# Review of antibody Fv variants against an Actinomycetes copper chaperone

Target copper chaperone: MDTLVLRVSGMSCGGCEQRIGAVLRRVEGVREVAADHTTGAVRVHVGSALLDRGVLAERLESAGYEVVEGTGR

Starting Fv: VH: QVQLVESGGGVVRPGRSLRLSCAASGFTFSESGMNWVRQAPGKGLEWVAYIFPSGNKKYYRDSVKGRFTISRDDSKNTLYLQMNSLRTEDTAVYYCARSVQLQSPDSGYVGAPLVWGLGTTVTVSS VL: DIVMTQSPLSLSVTPGEPASISCRSSQSLSEGDIPLEFDWYLQKPGHSPQLLIYLVSNRASGVPDRFSGSGSGTEYTLKISRVEAEDVGVYYCMQSLLFPLTFGQGTKLEIK

Co-folded model of the target and the binder:
Amino acid sequence: MDTLVLRVSGMSCGGCEQRIGAVLRRVEGVREVAADHTTGAVRVHVGSALLDRGVLAERLESAGYEVVEGTGR
Amino acid sequence: QVQLVESGGGVVRPGRSLRLSCAASGFTFSESGMNWVRQAPGKGLEWVAYIFPSGNKKYYRDSVKGRFTISRDDSKNTLYLQMNSLRTEDTAVYYCARSVQLQSPDSGYVGAPLVWGLGTTVTVSS
Amino acid sequence: DIVMTQSPLSLSVTPGEPASISCRSSQSLSEGDIPLEFDWYLQKPGHSPQLLIYLVSNRASGVPDRFSGSGSGTEYTLKISRVEAEDVGVYYCMQSLLFPLTFGQGTKLEIK
């Protein structure tokens, strides 16, 4: 089981949750995405392969959501 | 209402520096991501740089990396572009542009389109 | 980088007639049925660009309903049902899905 958790700023509403989901599901290896605009948390369920957290962070930041402390290599 | 007014453009020789400013009003500057976009004479639009609301992360087009620095001073509601080692191909009108968050009324999805300033002209010539 | 390719690059239209501008992206800008960051801008002569359509099909405030946007995947279209003199200018598509943000080459619309 592989779940990555990132925290972002700039997620202001439910529409942002849907957009984040759509943006991240384009990344190969991403299975499910759950975003919560009230906390800024983004939970990403990945396949059996270890997905690079940096790819997820770069994709979120390219969509205008700055990744704040969401640790891990 | 919302206004973005650029300044600091001018005529300089290659290799020199210029600093552009963009004075912002009519919105909460500290909460907005900001861009520079340029347009060479008779040409199309070309994105240059972006800075997050926090000021901590920045993105640049490849052709300006290492030469240009985007920055912001939220206490002055001002965006900056420091342009060093200018080249003739940097000749353009430079626009300040705000990344706004607009919700689609039908779907609820949120886009991040640009709202543009007035532009300031930079000419780099021998 | 995502390359945005517009066609035509120039368009001459009789007032009252329709116009159509296409924009193709080098990679998909949609996720299933979900539109991602794709916008249209109009730059009128002597002015800075202004937002026309955001998220593929949503008109910005104050944009007349004769403008419509559609598309998905790699193919996007801006339509003007009846061109008016005030529609003259250069139209640009833009993607903001990934940095660097990229624009189409522009389509110059003129009145015959």
């Amino acid at each position: 089981m592989d779940t990555l958790v990132l925290r972002v700023s700039g997620m202001s509403c439910g529409g942002c949750e849907q957009r984040i989901g759509a943006v991240l599901r384009r990344v190969e290896g991403v299975r499910e995405v759950a975003a919560d605009h009230t906390t800024g948390a983004v939970r990403v369920h990945v396949g059996s392969a270890l997905l690079d957290r940096g790819v997820l962070a770069e994709r979120l930041e390219s969509a205008g959501y700055e990744v704040v402390e969401g640790t891990g290599r | 209402q919302v206004q973005l007014v650029e300044s600091g453009g001018g005529v300089v020789r290659p290799g020199r520096s210029l600093r552009l400013s963009c004075a912002a009003s009519g919105f909460t500057f500290s909460e907005s991501g900001m861009n520079w976009v340029r347009q060479a004479p008779g040409k199309g639009l070309e994105w240059v740089a972006y800075i997050f609301p926090s000021g901590n992360k920045k993105y640049y087009r490849d052709s300006v990396k290492g030469r240009f620095t985007i920055s912001r001073d939220d206490s002055k509601n001002t965006l900056y572009l420091q342009m060093n080692s200018l080249r003739t191909e940097d000749t353009a009108v430079y626009y300040c542009a705000r990344s706004v968050q607009l919700q689609s009324p039908d779907s609820g999805y949120v886009g991040a389109p640009l709202v543009w300033g007035l532009g300031t002209t930079v000419t780099v010539s021998s | 980088d995502i390359v945005m390719t517009q066609s035509p690059l120039s368009l001459s239209v009789t007032p009252g007639e329709p116009a159509s501008i296409s924009c193709r992206s080098s990679q998909s800008l949609s996720e299933g049925d979900i539109p991602l960051e794709f916008d249209w801008y109009l730059q009128k002569p002597g002015h800075s660009p202004q937002l026309l359509i955001y998220l593929v099909s949503n008109r910005a405030s104050g944009v007349p309903d004769r403008f419509s946007g559609s598309g998905s995947g790699t193919e996007y279209t801006l339509k003007i049902s009846r061109v008016e003199a005030e529609d003259v200018g250069v139209y640009y598509c833009m993607q903001s899905l990934l940095f660097p943000l990229t624009f189409g080459q522009g389509t110059k619309l003129e009145i015959k």

The site covers two helical stretches and neighbouring loops. One stretch presents basic Arg19, Arg25 and Arg26 around nonpolar Ala22 and Val23. The other carries Arg59, Glu61 and Ser62 and leads into a loop containing Tyr65 and Glu66. The light chain meets most of the basic patch, CDR-H2 faces the two glutamates, and CDR-H3 lies near Ser12 through Gln18.

Binder residues are prefixed H: or L: for the heavy or light chain, and target residues have no prefix. Numbering is sequential along each chain. All structures and binding effects here are computed, not measured.

## 1. L:E31D + L:I34V

In CDR-L1, L:Glu31 rests against Ala22 and forms a salt bridge with Arg25, while L:Ile34 only grazes both. The sequence containing these substitutions is predicted to bind about as tightly as the parent sequence, meaning the best design so far, and is not adopted.

L:Asp31 keeps both interactions, suggesting that either acid can reach Arg25. L:Val34 makes no stable contact, and H:Tyr59 loses its hydrogen bond to Glu61.

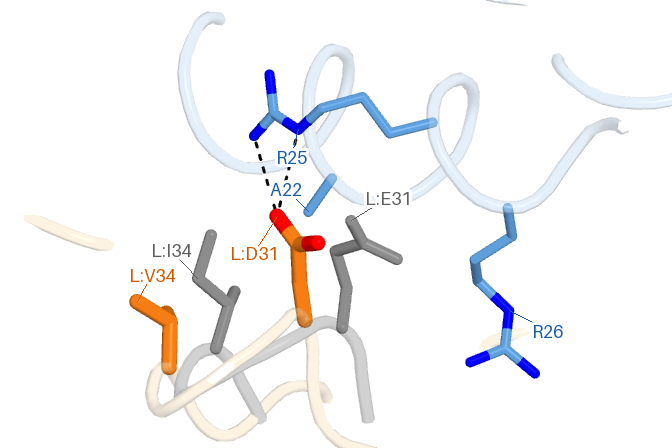
L:E31D + L:I34V near Ala22, Arg25 and Arg26, with old side chains gray, new ones orange and target residues blue. Each close-up shows one of several predicted models, with close polar atoms joined by dashes; the text counts only contacts that most of the models share.

## 2. H:S54K + L:E31R

H:Ser54 in CDR-H2 hydrogen-bonds to Glu66, and L:Glu31 pairs with Arg25. Against the parent sequence, this candidate loses heavily on predicted affinity.

No reliable pose emerges. L:Arg31 would plausibly repel Arg25, and lysine may not reproduce serine's short hydrogen bond, but the two effects cannot be separated.

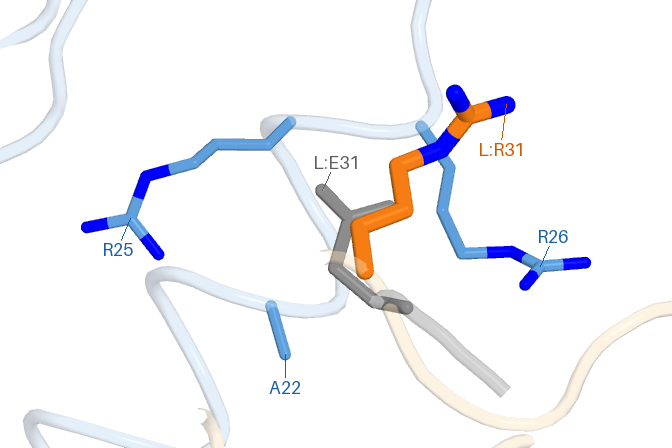
L:E31R with Ala22, Arg25 and Arg26.

## 3. H:G108Y + H:Y109D

In CDR-H3, H:Gly108 brushes Gly15 and H:Tyr109 lies against Gln18. The prediction flags this pair as making little difference to affinity, so the parent sequence stands.

H:Tyr108 now covers Gly15 and Gln18, hydrogen-bonding to the latter. H:Asp109 contacts Cys16 and bonds to Ser12 and, through its backbone, Arg19. These gains may be offset as H:Gln101 loses its Ser12 bond and H:Val110 leaves Cys16.

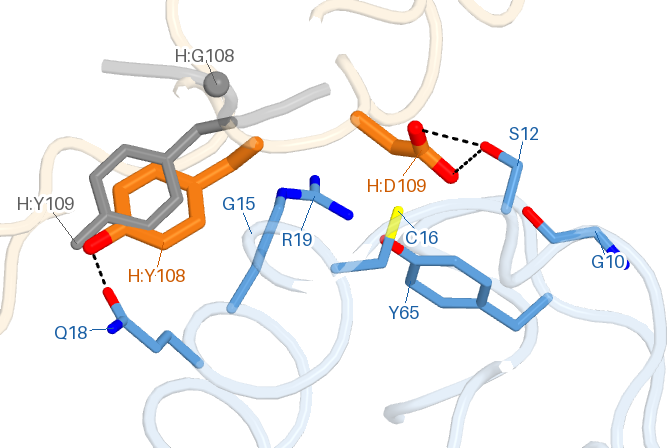
H:G108Y + H:Y109D near Ser12, Gly15, Cys16, Gln18 and Arg19, with the old binder overlaid on the new pose.

## 4. L:L98I

L:Leu98 in CDR-L3 sits against Arg59. With isoleucine there, the modelled binder is about as tight as the parent sequence, which is retained.

L:Ile98 only skims Arg59 and Ser62, so close packing here seems to contribute little in this background.

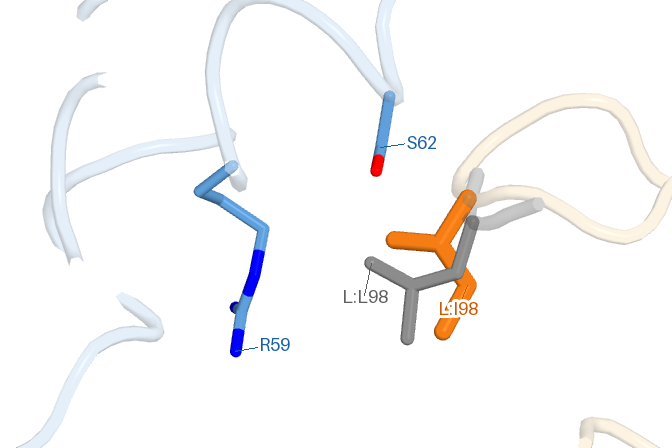
L:L98I beside Arg59 and Ser62.

## 5. H:F52H + L:L98E

H:Phe52 spreads across Glu61, Gly64, Tyr65 and Glu66, while L:Leu98 meets Arg59. If you make both substitutions, predicted binding goes down.

The pose is too uncertain to assign contacts. A smaller, more polar histidine may cover that surface poorly, although the new charge at L:98 could also be responsible.

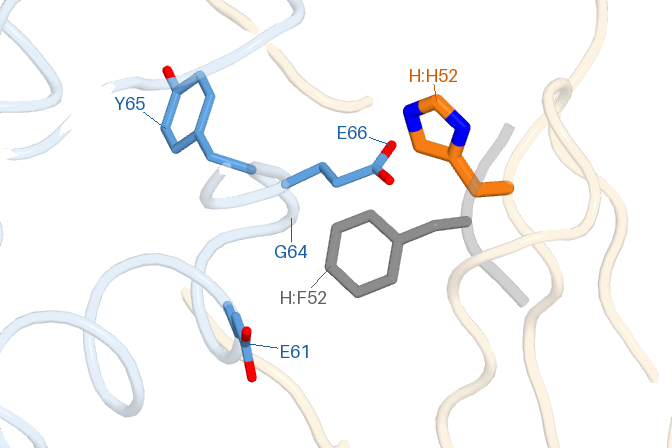
H:F52H with Glu61, Gly64, Tyr65 and Glu66.

## 6. H:A112F

H:Ala112 in CDR-H3 has no consistent contact with the target. H:A112F is expected to improve binding and enters the parent sequence.

The ring reaches Arg19 and Tyr65, probably filling space that alanine leaves empty. An aromatic face suits both a flat guanidinium group and another ring. L:Leu36 also gains contact with Ala22, and L:Leu98 with Ala63, although hydrogen bonds from H:Tyr59 to Glu61 and H:Gln101 to the Gly10 backbone disappear.

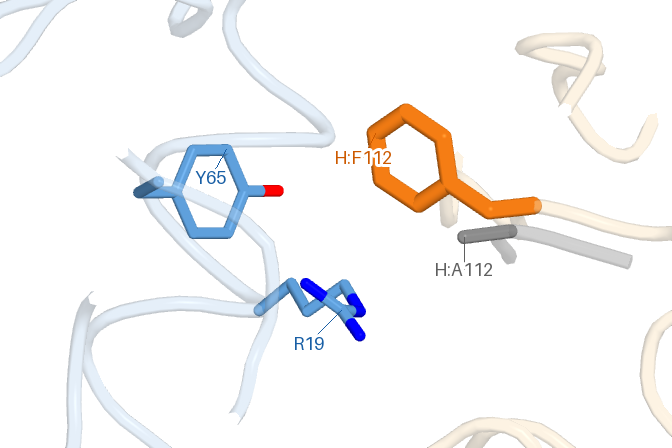
H:A112F with Arg19 and Tyr65.

## 7. H:K57N + L:E37Y

H:Lys57 forms a salt bridge with Glu61, touches Glu66 and bonds to the Val67 backbone. L:Glu37 pairs with Arg19. The sequence containing both substitutions is predicted to bind more loosely.

There is no dependable pose. Each substitution removes a charge complementary to the target, and either could account for the decline.

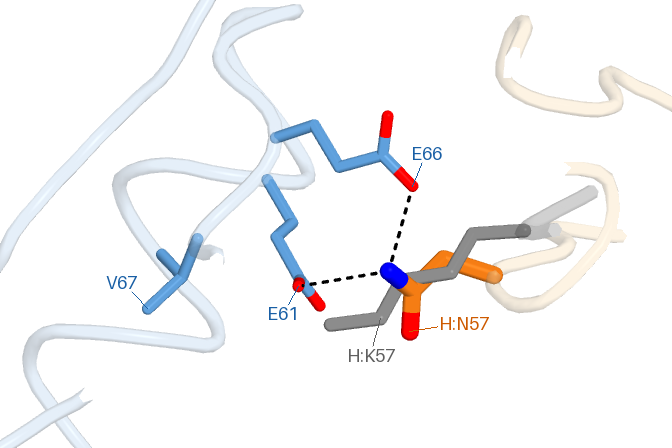
H:K57N near Glu61, Glu66 and Val67.

## 8. L:S30R + L:L36E

L:Ser30 lightly touches Arg26, and L:Leu36 rests on Ala22. Against the parent sequence, this candidate loses by a wide margin on computed affinity.

Its placement is unresolved. Plausible causes are a positive charge beside Arg26 and a carboxylate where leucine covers a nonpolar surface.

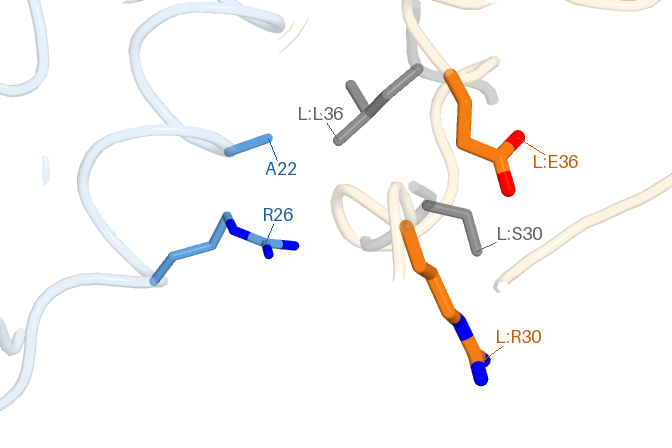
L:S30R + L:L36E with Ala22 and Arg26.

## 9. H:S54R

This substitution replaces only H:Ser54, the hydrogen-bond partner of Glu66. The prediction flags an affinity loss.

Despite its complementary charge, H:Arg54 finds no steady partner. H:Tyr59 gains a bond to the Glu61 backbone, but H:Phe112 leaves Tyr65 and L:Leu36 leaves Ala22. The position appears to need a short hydrogen-bond donor more than a positive charge.

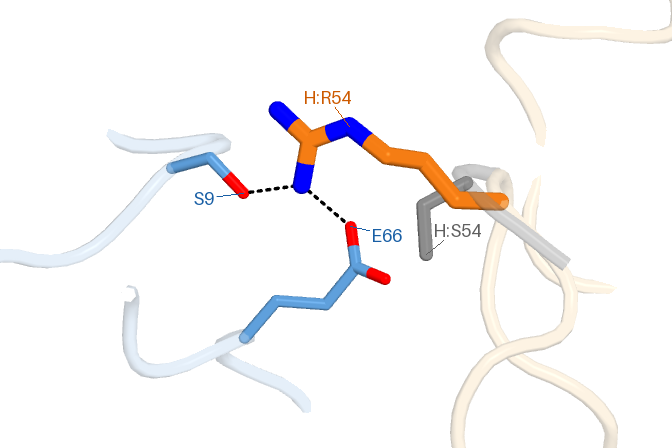
H:S54R near Ser9 and Glu66.

## 10. H:S107T + L:F38L

H:Ser107 in CDR-H3 just reaches Gln18, and L:Phe38 in CDR-L1 makes no lasting target contact. The resulting candidate is a tighter predicted binder than the parent sequence, and both substitutions are carried forward.

Neither new residue steadily engages the target, and L:Glu37 loses its packing against Arg19. The contacts do not explain the gain.

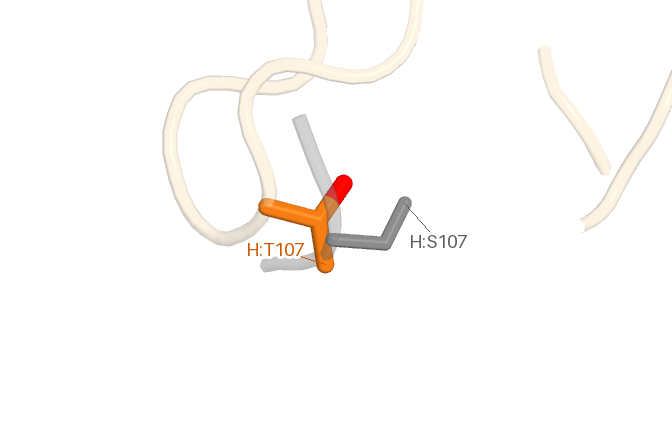
H:S107T, with no target residue close enough to draw.

## 11. H:F112A + L:L98Q

H:Phe112 lies against Arg19 and Tyr65, and L:Leu98 now meets Ser62 and Ala63. If you make these substitutions, modelled binding goes down.

Both new residues make only glancing contacts. H:Gln101 regains its Gly10 bond and L:Glu31 adds packing with Arg25, apparently without compensating. Candidate 6 points to the missing ring as a cause, though glutamine may contribute.

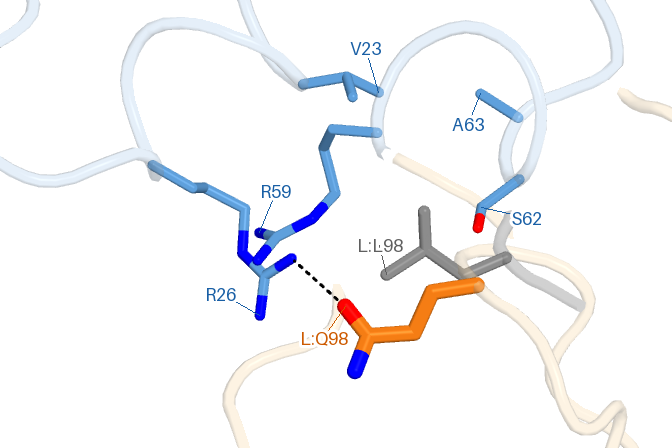
L:L98Q among Val23, Arg26, Arg59, Ser62 and Ala63.

## 12. H:F112L

Leucine replaces the ring that contacts Arg19 and Tyr65. H:F112L is expected to weaken binding.

H:Leu112 holds neither partner. Nearby contacts rearrange, with H:Val110 leaving Gly15 and Cys16 and H:Tyr109 reaching Cys13. Hydrophobicity alone seems insufficient without phenylalanine's reach and flat shape.

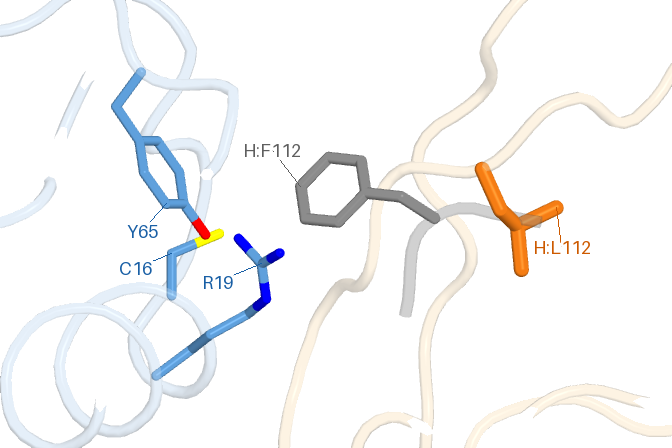
H:F112L with Cys16, Arg19 and Tyr65.

## 13. H:S54D + H:F112S

H:Ser54 bonds to Glu66, while H:Phe112 spans Arg19 and Tyr65. The sequence containing this pair is predicted to bind far more loosely.

No trustworthy pose is available. Aspartate probably repels Glu66, and serine is likely too small to replace the ring.

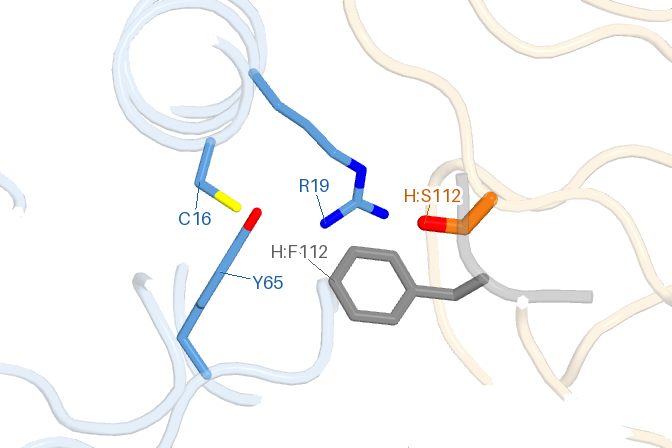
H:F112S near Cys16, Arg19 and Tyr65.

## 14. H:S54P + L:L97D

H:Ser54 supplies the Glu66 hydrogen bond. L:Leu97 in CDR-L3 touches Val23 and bonds to Arg19 through its backbone. Against the parent sequence, this candidate loses badly on predicted affinity.

L:Asp97 keeps the backbone bond and trades Val23 for a salt bridge with Arg26, while H:Pro54 has no stable partner. The pose shifts, and H:Phe52 loses Glu61, Tyr65 and Glu66. Proline may distort CDR-H2, or the new charge pair may draw the binder out of position.

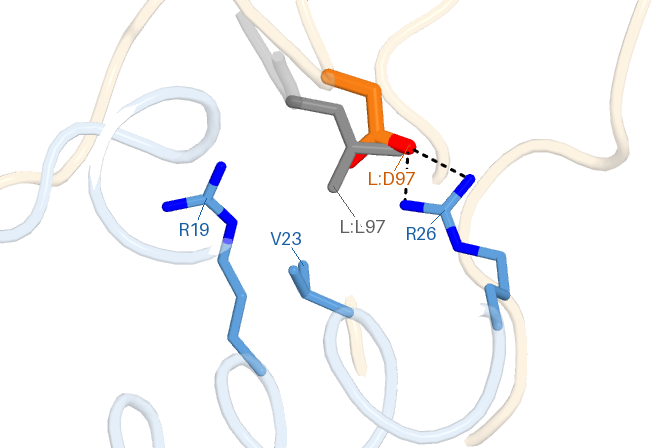
L:L97D with Arg19, Val23 and Arg26.

## 15. H:P113G + L:E37D

In the current parent sequence, neither H:Pro113 in CDR-H3 nor L:Glu37 in CDR-L1 holds a steady target contact. The prediction flags an affinity gain, and both substitutions are kept.

L:Asp37 sits against Arg19 and forms a salt bridge, suggesting that the shorter acid is better placed here. H:Gly113 stays off the target but may let the loop relax beside H:Phe112. Their separate contributions are unknown.

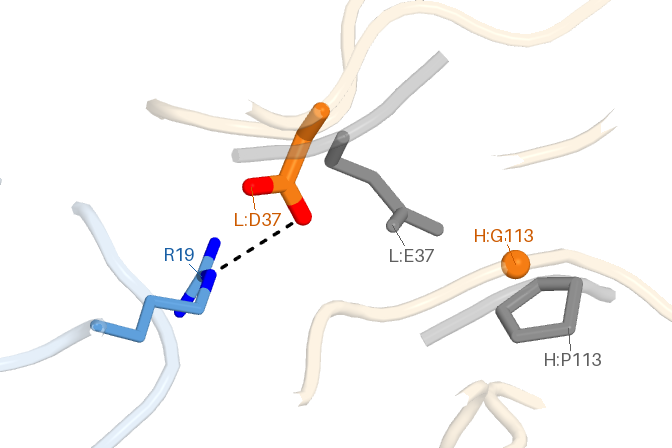
H:P113G + L:E37D with Arg19.

## 16. H:G108L + L:S96T

H:Gly108 grazes Gly15 and Gln18, and the backbone of L:Ser96 in CDR-L3 bonds to Arg19. The resulting candidate is computed to be about as tight as the parent sequence and is not adopted.

H:Leu108 remains peripheral, and L:Thr96 keeps the bond, presumably because it does not involve the side chain. H:Gln103 gains Cys13 as H:Phe112 loses Tyr65, possibly an even exchange.

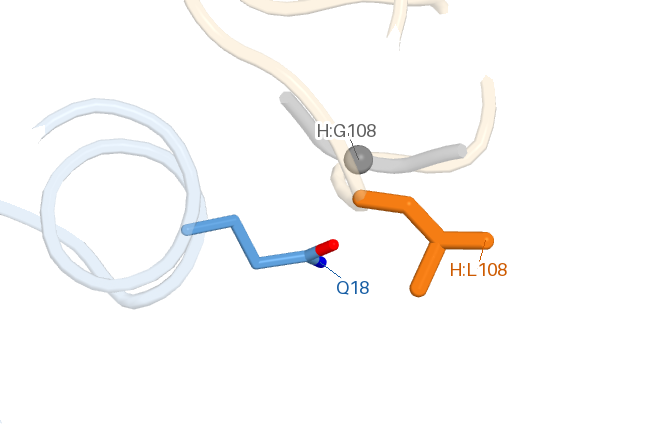
H:G108L beside Gln18.

## 17. L:L36M

L:Leu36 covers Ala22. If you substitute methionine, predicted binding stays about the same, and the parent sequence is retained.

L:Met36 also covers Ala22, although L:Leu97 loses Val23. Either nonpolar side chain appears adequate.

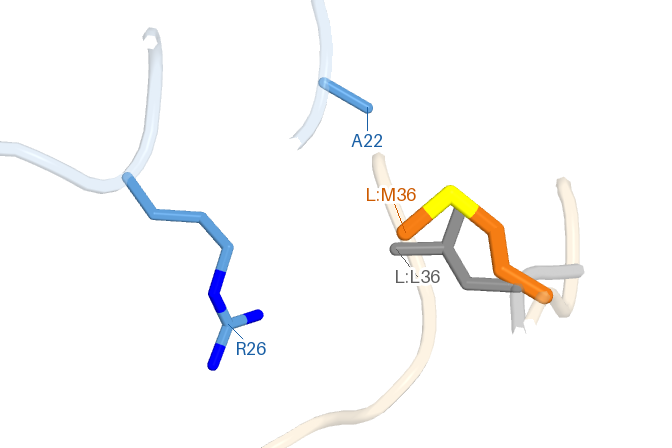
L:L36M near Ala22 and Arg26.

## The final design and the target's preferences

Candidate 15 is the best overall, with far stronger predicted binding than the start and a confidently modelled interface. It carries H:S107T + H:A112F + H:P113G + L:E37D + L:F38L.

Final Fv: VH: QVQLVESGGGVVRPGRSLRLSCAASGFTFSESGMNWVRQAPGKGLEWVAYIFPSGNKKYYRDSVKGRFTISRDDSKNTLYLQMNSLRTEDTAVYYCARSVQLQSPDTGYVGFGLVWGLGTTVTVSS VL: DIVMTQSPLSLSVTPGEPASISCRSSQSLSEGDIPLDLDWYLQKPGHSPQLLIYLVSNRASGVPDRFSGSGSGTEYTLKISRVEAEDVGVYYCMQSLLFPLTFGQGTKLEIK

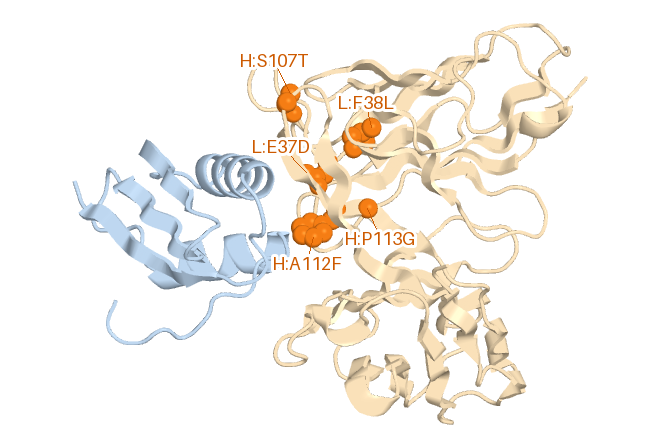
The final complex, with the target pale blue, the binder pale orange and side chains that differ from the start as orange spheres.

The predictions favor phenylalanine at H:112, against Arg19 and Tyr65, and serine at H:54, bonded to Glu66. Single substitutions support both preferences. With less certainty, because the evidence comes from paired substitutions, they favor a broad nonpolar ring at H:52 and a positive charge at H:57 facing Glu61.

Along the basic helix, they favor either acid at L:31 for Arg25 and aspartate at L:37 for Arg19, the latter tested only alongside H:Gly113. The backbones of L:96 and L:97 also hold Arg19. Nonpolar side chains complete the modelled interface: leucine or methionine at L:36 over Ala22, L:Leu97 on Val23, L:Leu98 and L:Phe99 around Ser62, and H:Val110 beside Cys13 and Cys16. H:108 appears tolerant of larger residues.

The predictions argue against shrinking H:112 or placing a charged residue or proline at H:54. The paired results also caution against arginine in CDR-L1 near Arg25 and Arg26, against removing the salt-bridge partners of Arg19 and Glu61, and against turning the contacting leucines into acids, even with a target arginine nearby.